# Design review: a helical minibinder against a dual OB-containing domain protein

A phenylalanine on a surface strand marks this site on the dual OB-containing domain-containing protein from Chloroflexota. Around its ring lie small side chains and a largely acidic rim.

Target sequence: MTDLLLLAMSRLPGGGVSIAGMTTEPDPITGLRWVRPITHKALTLEDLRYVDGTLPRLGDVLALELGEAMPEPPYIENVMVQQGFAPTQRIRSLSAAKRLPFFNTHLDPAPEEILRSSRSRSLCLVKPDDMVATFAVDEETGVYEARLVVHIGRLHSSDQGVLVTDLYWRAWGRQLLGDEPFAEFDAAALREQAGDLFVVIGLNRKGAPVVVGVHPAQSSTVELDEDAL

The starting binder has 77 residues and meets the target with two helices.

Starting sequence: MSIREIERALAELRVISKHLRSIREALRDELEALKKSGGNGASAKDLKRLRYELYQLSKDVDEMKEALEEERDRQRR

This is the structural model for those sequences.
Amino acid sequence: MTDLLLLAMSRLPGGGVSIAGMTTEPDPITGLRWVRPITHKALTLEDLRYVDGTLPRLGDVLALELGEAMPEPPYIENVMVQQGFAPTQRIRSLSAAKRLPFFNTHLDPAPEEILRSSRSRSLCLVKPDDMVATFAVDEETGVYEARLVVHIGRLHSSDQGVLVTDLYWRAWGRQLLGDEPFAEFDAAALREQAGDLFVVIGLNRKGAPVVVGVHPAQSSTVELDEDAL
Amino acid sequence: MSIREIERALAELRVISKHLRSIREALRDELEALKKSGGNGASAKDLKRLRYELYQLSKDVDEMKEALEEERDRQRR
């Protein structure tokens, strides 16, 4: 059994859920605490649901039975869950008092170098210098997207921003959007709504950045609906 | 398309992106000012609509830049 601090819980293209987080000890092969627990089929919210009927939130610590490393670049952190994914239980959660020290201790110093290569890692933890959040529904396709324009030192996203796949952030943004096709929030508005933010940036299969986890000061009360993913 | 032509097109798209960013910021500021003054719903609706359209245009420009960057990187191999 391995303790995993859940730092990303994100929507996959085509459906399903992926998770990622940090273990207590580095993997002896990769040297990384980052792990992407995988199964042969994409995970669902029901696979992740706790025995008490609640869903995991970012900052929860999960007990997982991890097996074979299954690196598939850029996802060198992939590890198979032994005997399939079974319902787990929240062992504990990252407390409010420990949140800021944990994130500040584990910030990656050069995310643009880490993620550019796609050879060494596919995940990093950052605190953006400035952010703009957008939430939009394309009126022609009906497709909902959440994006973050982020600036981190010399790393600058495009003007439309990096796609956000974090499930809770997407759900929160969808609620904020209501019936409108577009909403935009600058850094001051985000701080008012969600406090200071820490962000997990990952790579998609093309090696492009995606925000897979957003860590506000307080967890949102929004609930996830698997039918609405 | 040569690498030099791609670089020129990217430079032009970066200028367009700068203008789009400036316009989007101005419209955001105008909408906030309208809300503070108690502006009518029709004017706010028009501004919100325009902001959505500019967001879509910015997305299109970013997709064009990405496609050109991918072609440039392919040719450099």

All structures and binding outcomes here are computed, and none has been measured.

At the start, binder residues R51, Y52 and Y55 on helix 2 surround that phenylalanine, target F182. Binder R24, R28 and R51 form salt bridges with target E184, while binder R21, R49 and K59 pair with target D159, E139 and E145, respectively. Each trial modifies the incumbent, the best design so far.

## Trial 1: Q56M and K59Y

Prediction places Q56M with K59Y far below the incumbent. On helix 2, M56 rests against target D138, which the glutamine only grazed. Y59 gives up the lysine's salt bridge to target E145 and its packing on Q160, leaving marginal contacts. Binder Y52 gains a hydrogen bond to the backbone of target V137. Losing the contacts at 59 may be the cost, but the substitutions are not separated.

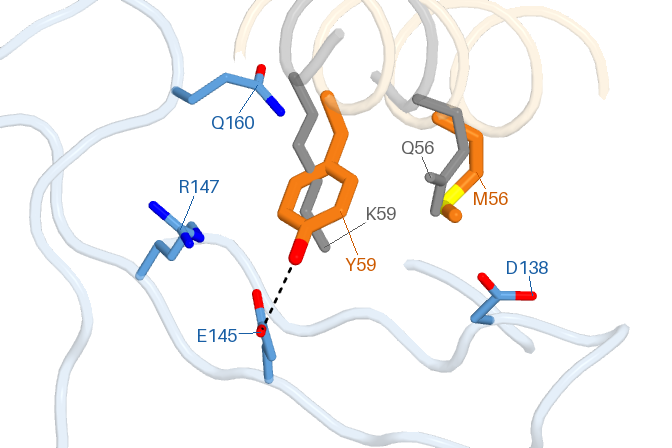
K59Y and Q56M, with old side chains in gray, new ones in orange, and target D138, E145, R147 and Q160 in blue. Each close-up shows one of several predicted models, with close polar atoms joined by dashes; only those that persist from model to model count as bonds in the text.

## Trial 2: R24Y and Y55S

The bottom line on R24Y with Y55S is much poorer predicted binding. In the incumbent, R24 reaches from helix 1 to target E184, and Y55 covers target T134, A136 and F182. The variant cannot be placed reliably, so its contacts are unknown. Losing either the charge or the ring at 55 could be responsible.

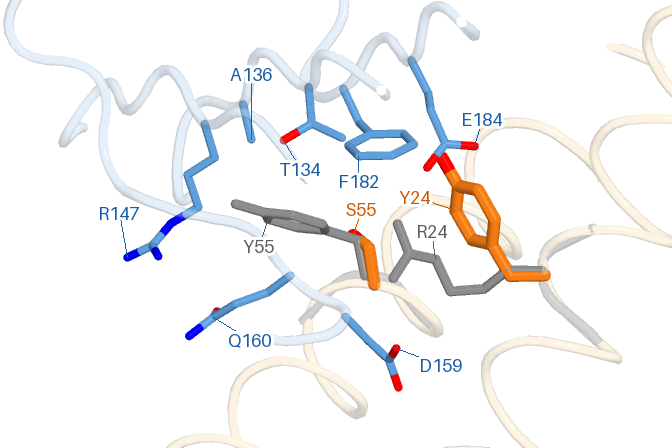
Y55S and R24Y laid onto the earlier pose, near target T134, A136, F182 and E184.

## Trial 3: D62Q

Relative to the incumbent, D62Q is predicted to make a better binder. On helix 2, the aspartate hydrogen-bonds to target S158 and the backbone of Q160. Glutamine loses both bonds but still lies against Q160, which gains hydrogen bonds from binder Y55 and the backbone of binder K59. Removing a negative charge near target D159 plausibly helps the helix settle against this loop. D62Q is carried forward.

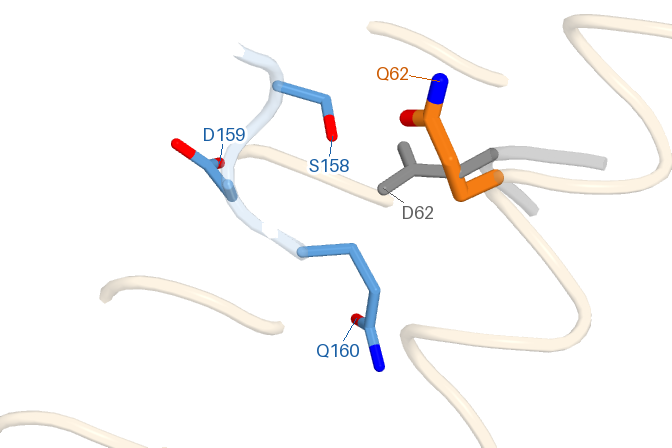
D62Q beside target S158, D159 and Q160.

## Trial 4: R21A and Y55K

In modelled binding, the R21A and Y55K variant greatly underperforms the incumbent. Alanine cannot supply R21's salt bridge from helix 1 to target D159. Lysine lacks the flat ring that Y55 sets against target T134, A136, Q160 and F182. No dependable pose emerges, and either loss may matter.

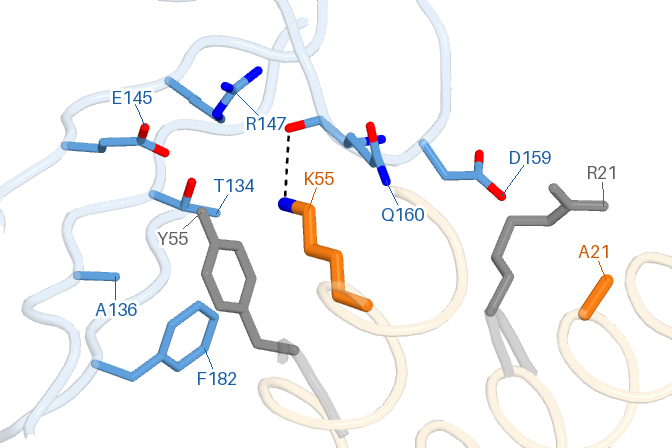
Y55K and R21A with target T134, A136, D159, Q160 and F182.

## Trial 5: R24F and Q62R

The computation puts R24F with Q62R below the incumbent. F24 trades the salt bridge to target E184 for packing against F182 and E184. Where Q62 leaned on target Q160, R62 hydrogen-bonds to it and pairs with E145, but also presses against the positively charged R147.

Binder K59 switches from target E145 to D138, and Y55 leaves T134 and moves its hydrogen bond from Q160 to E145. Binder E70 gains a salt bridge to target K206. Repulsion and rearrangement may outweigh the new contacts.

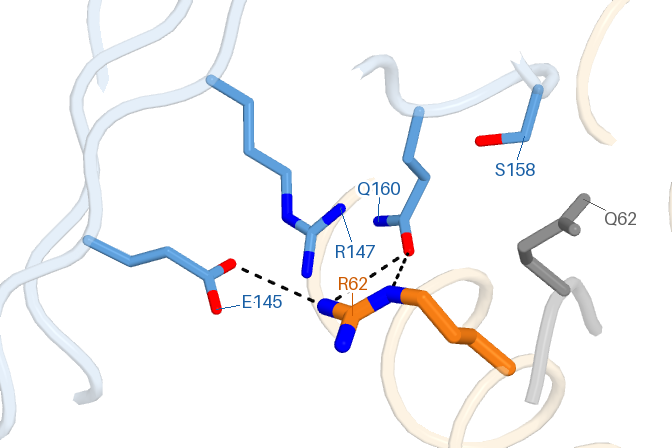
Q62R among target E145, R147, S158 and Q160.

## Trial 6: K59S and A67M

For K59S with A67M, the verdict is much weaker expected binding. In the incumbent, K59 pairs with target E145 and both packs and hydrogen-bonds with Q160. A67, further along helix 2, has no steady partner. The variant's placement is uncertain, and the missing lysine is the more obvious suspect.

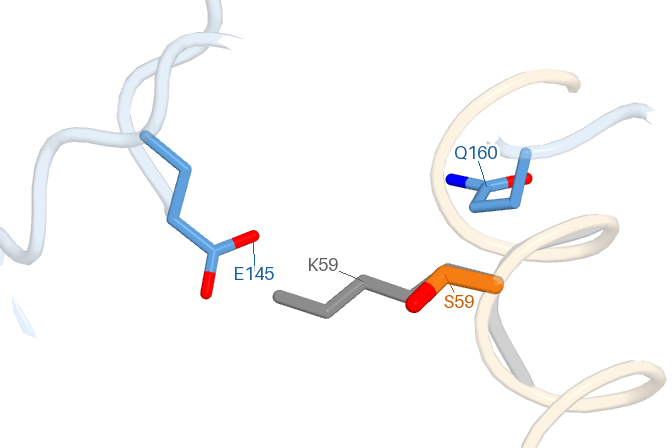
K59S laid onto the earlier pose, beside target E145 and Q160.

## Trial 7: K59S

Compared with the incumbent, K59S alone is predicted to make a far poorer binder. Again there is no trustworthy pose, so A67M is not needed for the drop. This incumbent appears to depend on the long, charged lysine reaching target E145 and Q160.

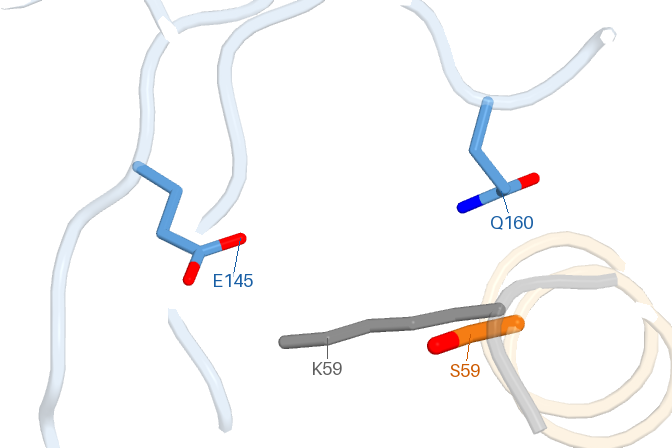
K59S with target E145 and Q160.

## Trial 8: L10I and S58G

The L10I and S58G variant outperforms the incumbent in computed binding. Position 10 on helix 1 has no steady target contact with either side chain, and position 58 on helix 2 only brushes target Q160 before and after.

The changes appear elsewhere. Binder R21 now packs against target V149, and R24 against F182. Meanwhile, target Q160 loses its Y55 side-chain hydrogen bond and its K59 packing, and binder E25 approaches the like-charged target E184. Glycine usually costs helix stability, but here its small size may let the binder seat differently. Both substitutions are carried forward.

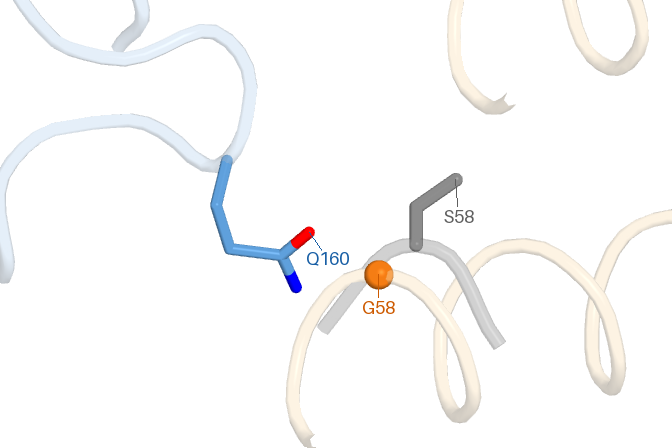
S58G next to target Q160.

## Trial 9: S2T and E70D

Modelling places S2T with E70D about level with the incumbent. Binder position 2 sits in a loop without steady target contact. On helix 2, the shorter D70 loses the salt bridge to target K206 and scarcely reaches it, suggesting that this pair contributes little. Neither substitution is kept.

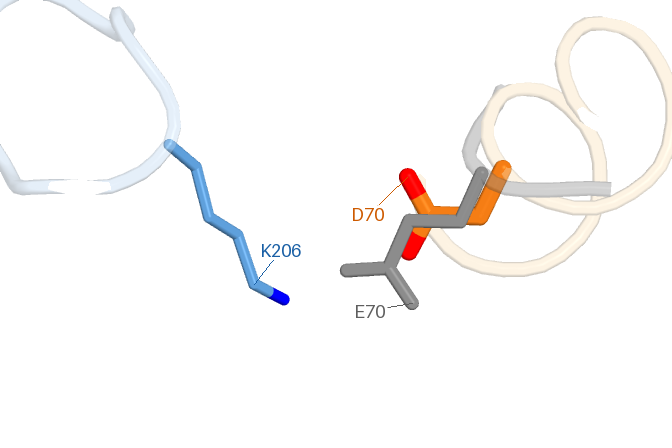
E70D opposite target K206.

## Trial 10: K59S

The upshot of K59S on this incumbent is essentially unchanged predicted binding. The lysine's salt bridges to target D138 and E145 disappear, while serine hydrogen-bonds to Q160. Binder E25 also no longer crowds target E184.

The same substitution is very costly in trial 7, so the tolerance comes with L10I and S58G. Perhaps the added helix 1 packing reduces reliance on the lysine. The incumbent retains K59.

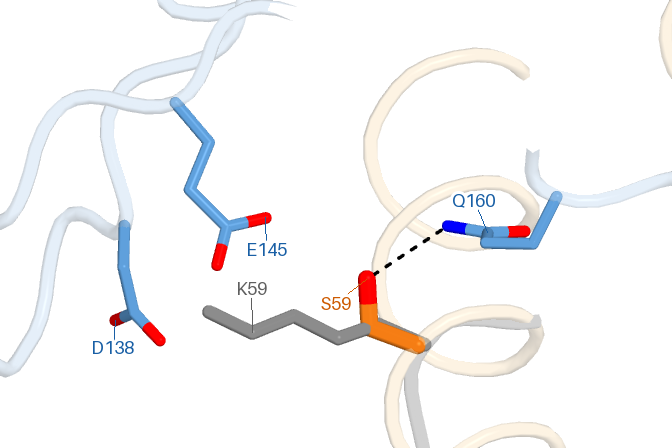
K59S facing target D138, E145 and Q160.

## Trial 11: K18R and K59S

Relative to the incumbent, K18R with K59S gives a roughly equivalent binder in the prediction. On helix 1, R18 lies against target D159, which the lysine hardly met. S59 again swaps two salt bridges for a hydrogen bond to target Q160, and the E25 repulsion eases. Binder E70 adds packing on target K206. The extra contacts bring no evident gain, and the incumbent stays.

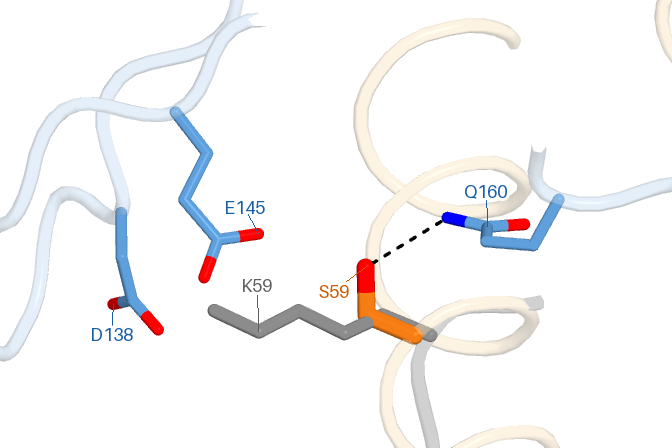
K59S near target D138, E145 and Q160.

## Trial 12: R51Y and Q62S

Predicted binding of the R51Y and Q62S variant falls far short of the incumbent's. Binder R51 both packs against target F182 and pairs with E184, and tyrosine cannot supply that charge. Serine also shortens the side chain that rests on target Q160. The variant has no reliable pose, and neither substitution is tested alone.

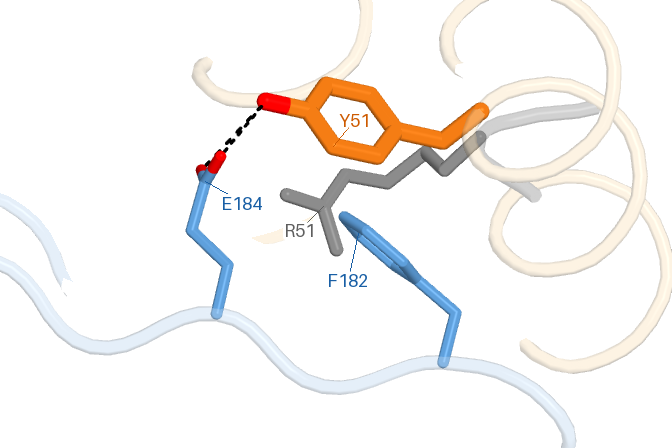
R51Y beside target F182 and E184.

## Trial 13: R24H and G58S

The model ranks R24H with G58S far below the incumbent. H24 hydrogen-bonds to target E184 but loses arginine's salt bridge and its contact with F182. S58 still only skims target Q160. Binder R21 leaves target V149 and Y55 leaves T134, although the E25 repulsion also goes. Histidine is probably too short and too weakly charged to stand in for arginine, but the restored serine may share the cost.

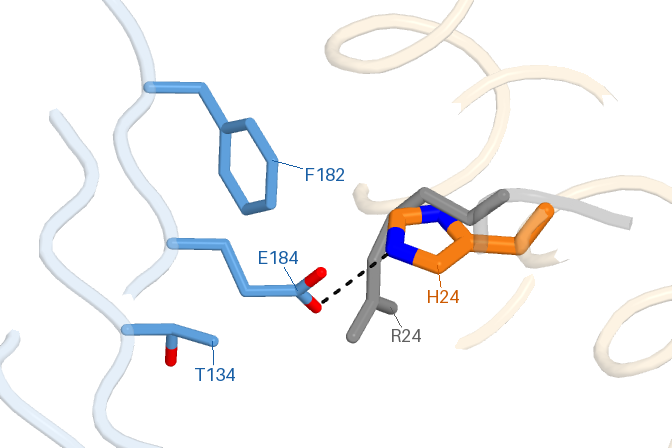
R24H with target T134, F182 and E184.

## Trial 14: G58S

The bottom line on G58S alone is poorer predicted binding. Its own contact with target Q160 remains slight. Binder K59 regains packing on Q160 and E25 moves clear of target E184, but R21 loses V149 and R24 loses F182.

Because I10 is still present, this isolates a benefit of glycine, probably through how helix 1 meets the target. The larger drop in trial 13 suggests that R24H carries its own penalty. G58 stays.

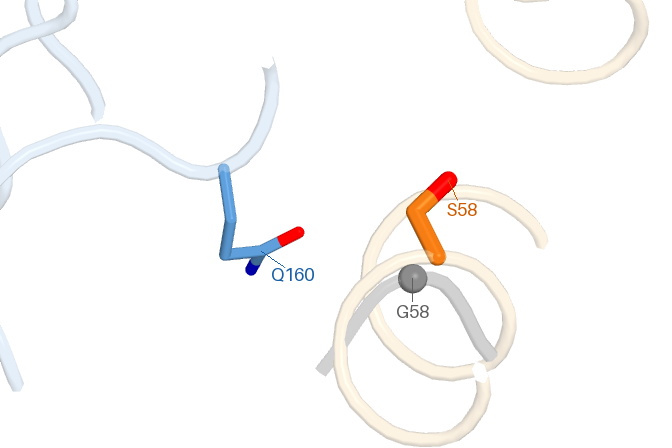
G58S next to target Q160.

## Trial 15: Y52V and Y55Q

Against the incumbent, Y52V with Y55Q is expected to make a far poorer binder. Y52 lies against target E139, P181 and F182 and hydrogen-bonds to the E139 backbone. Y55 spans target T134, A136, Q160 and F182. With both rings gone, the model finds no convincing placement, which fits a central role for aromatic packing without showing which ring matters more.

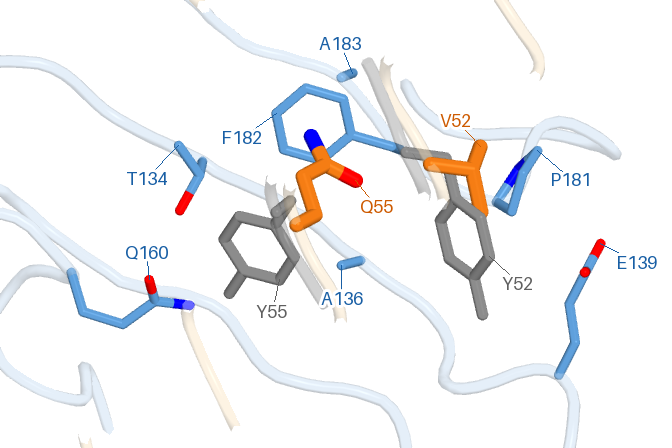
Y55Q and Y52V laid onto the earlier pose, near target T134, A136, E139, Q160, P181 and F182.

## The design with L10I, S58G and D62Q

The best design overall comes from trial 8. It is predicted to bind far better than the start, and its interface is modelled with confidence.

Final sequence: MSIREIERAIAELRVISKHLRSIREALRDELEALKKSGGNGASAKDLKRLRYELYQLGKDVQEMKEALEEERDRQRR

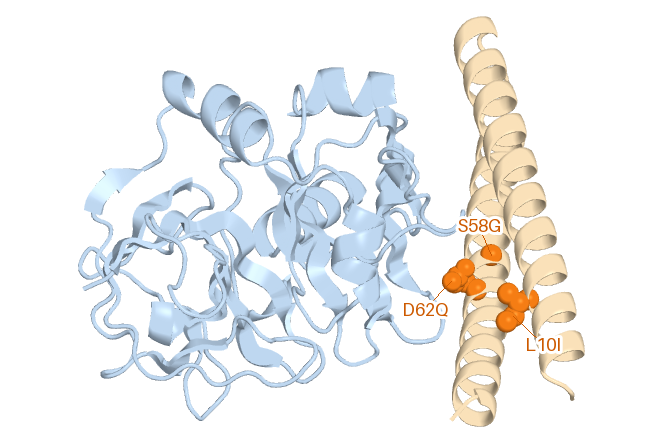
The whole final complex, with the target in pale blue, the binder in pale orange, and L10I, S58G and D62Q as orange spheres.

## What this target wants

The predictions favor tyrosines at binder positions 52 and 55 around target F182, flanked by arginines that both pack and pair with acids. R24 and R51 serve target F182 and E184, while R21 serves V149 and D159. Every variant replacing one of these five fares worse, although each carries two substitutions. Binder R49 pairs with target E139 but is untested.

The clearest single-position evidence favors glycine over serine at binder position 58 and neutral glutamine over aspartate at 62. Lysine at 59 suits target D138 and E145, though serine does about as well once I10 and G58 are present. The salt bridge from binder E70 appears dispensable.

The predictions argue against stripping the central rings or exchanging the flanking arginines for aromatic residues. More tentatively, they disfavor a positive charge beside target R147, even on this largely acidic surface.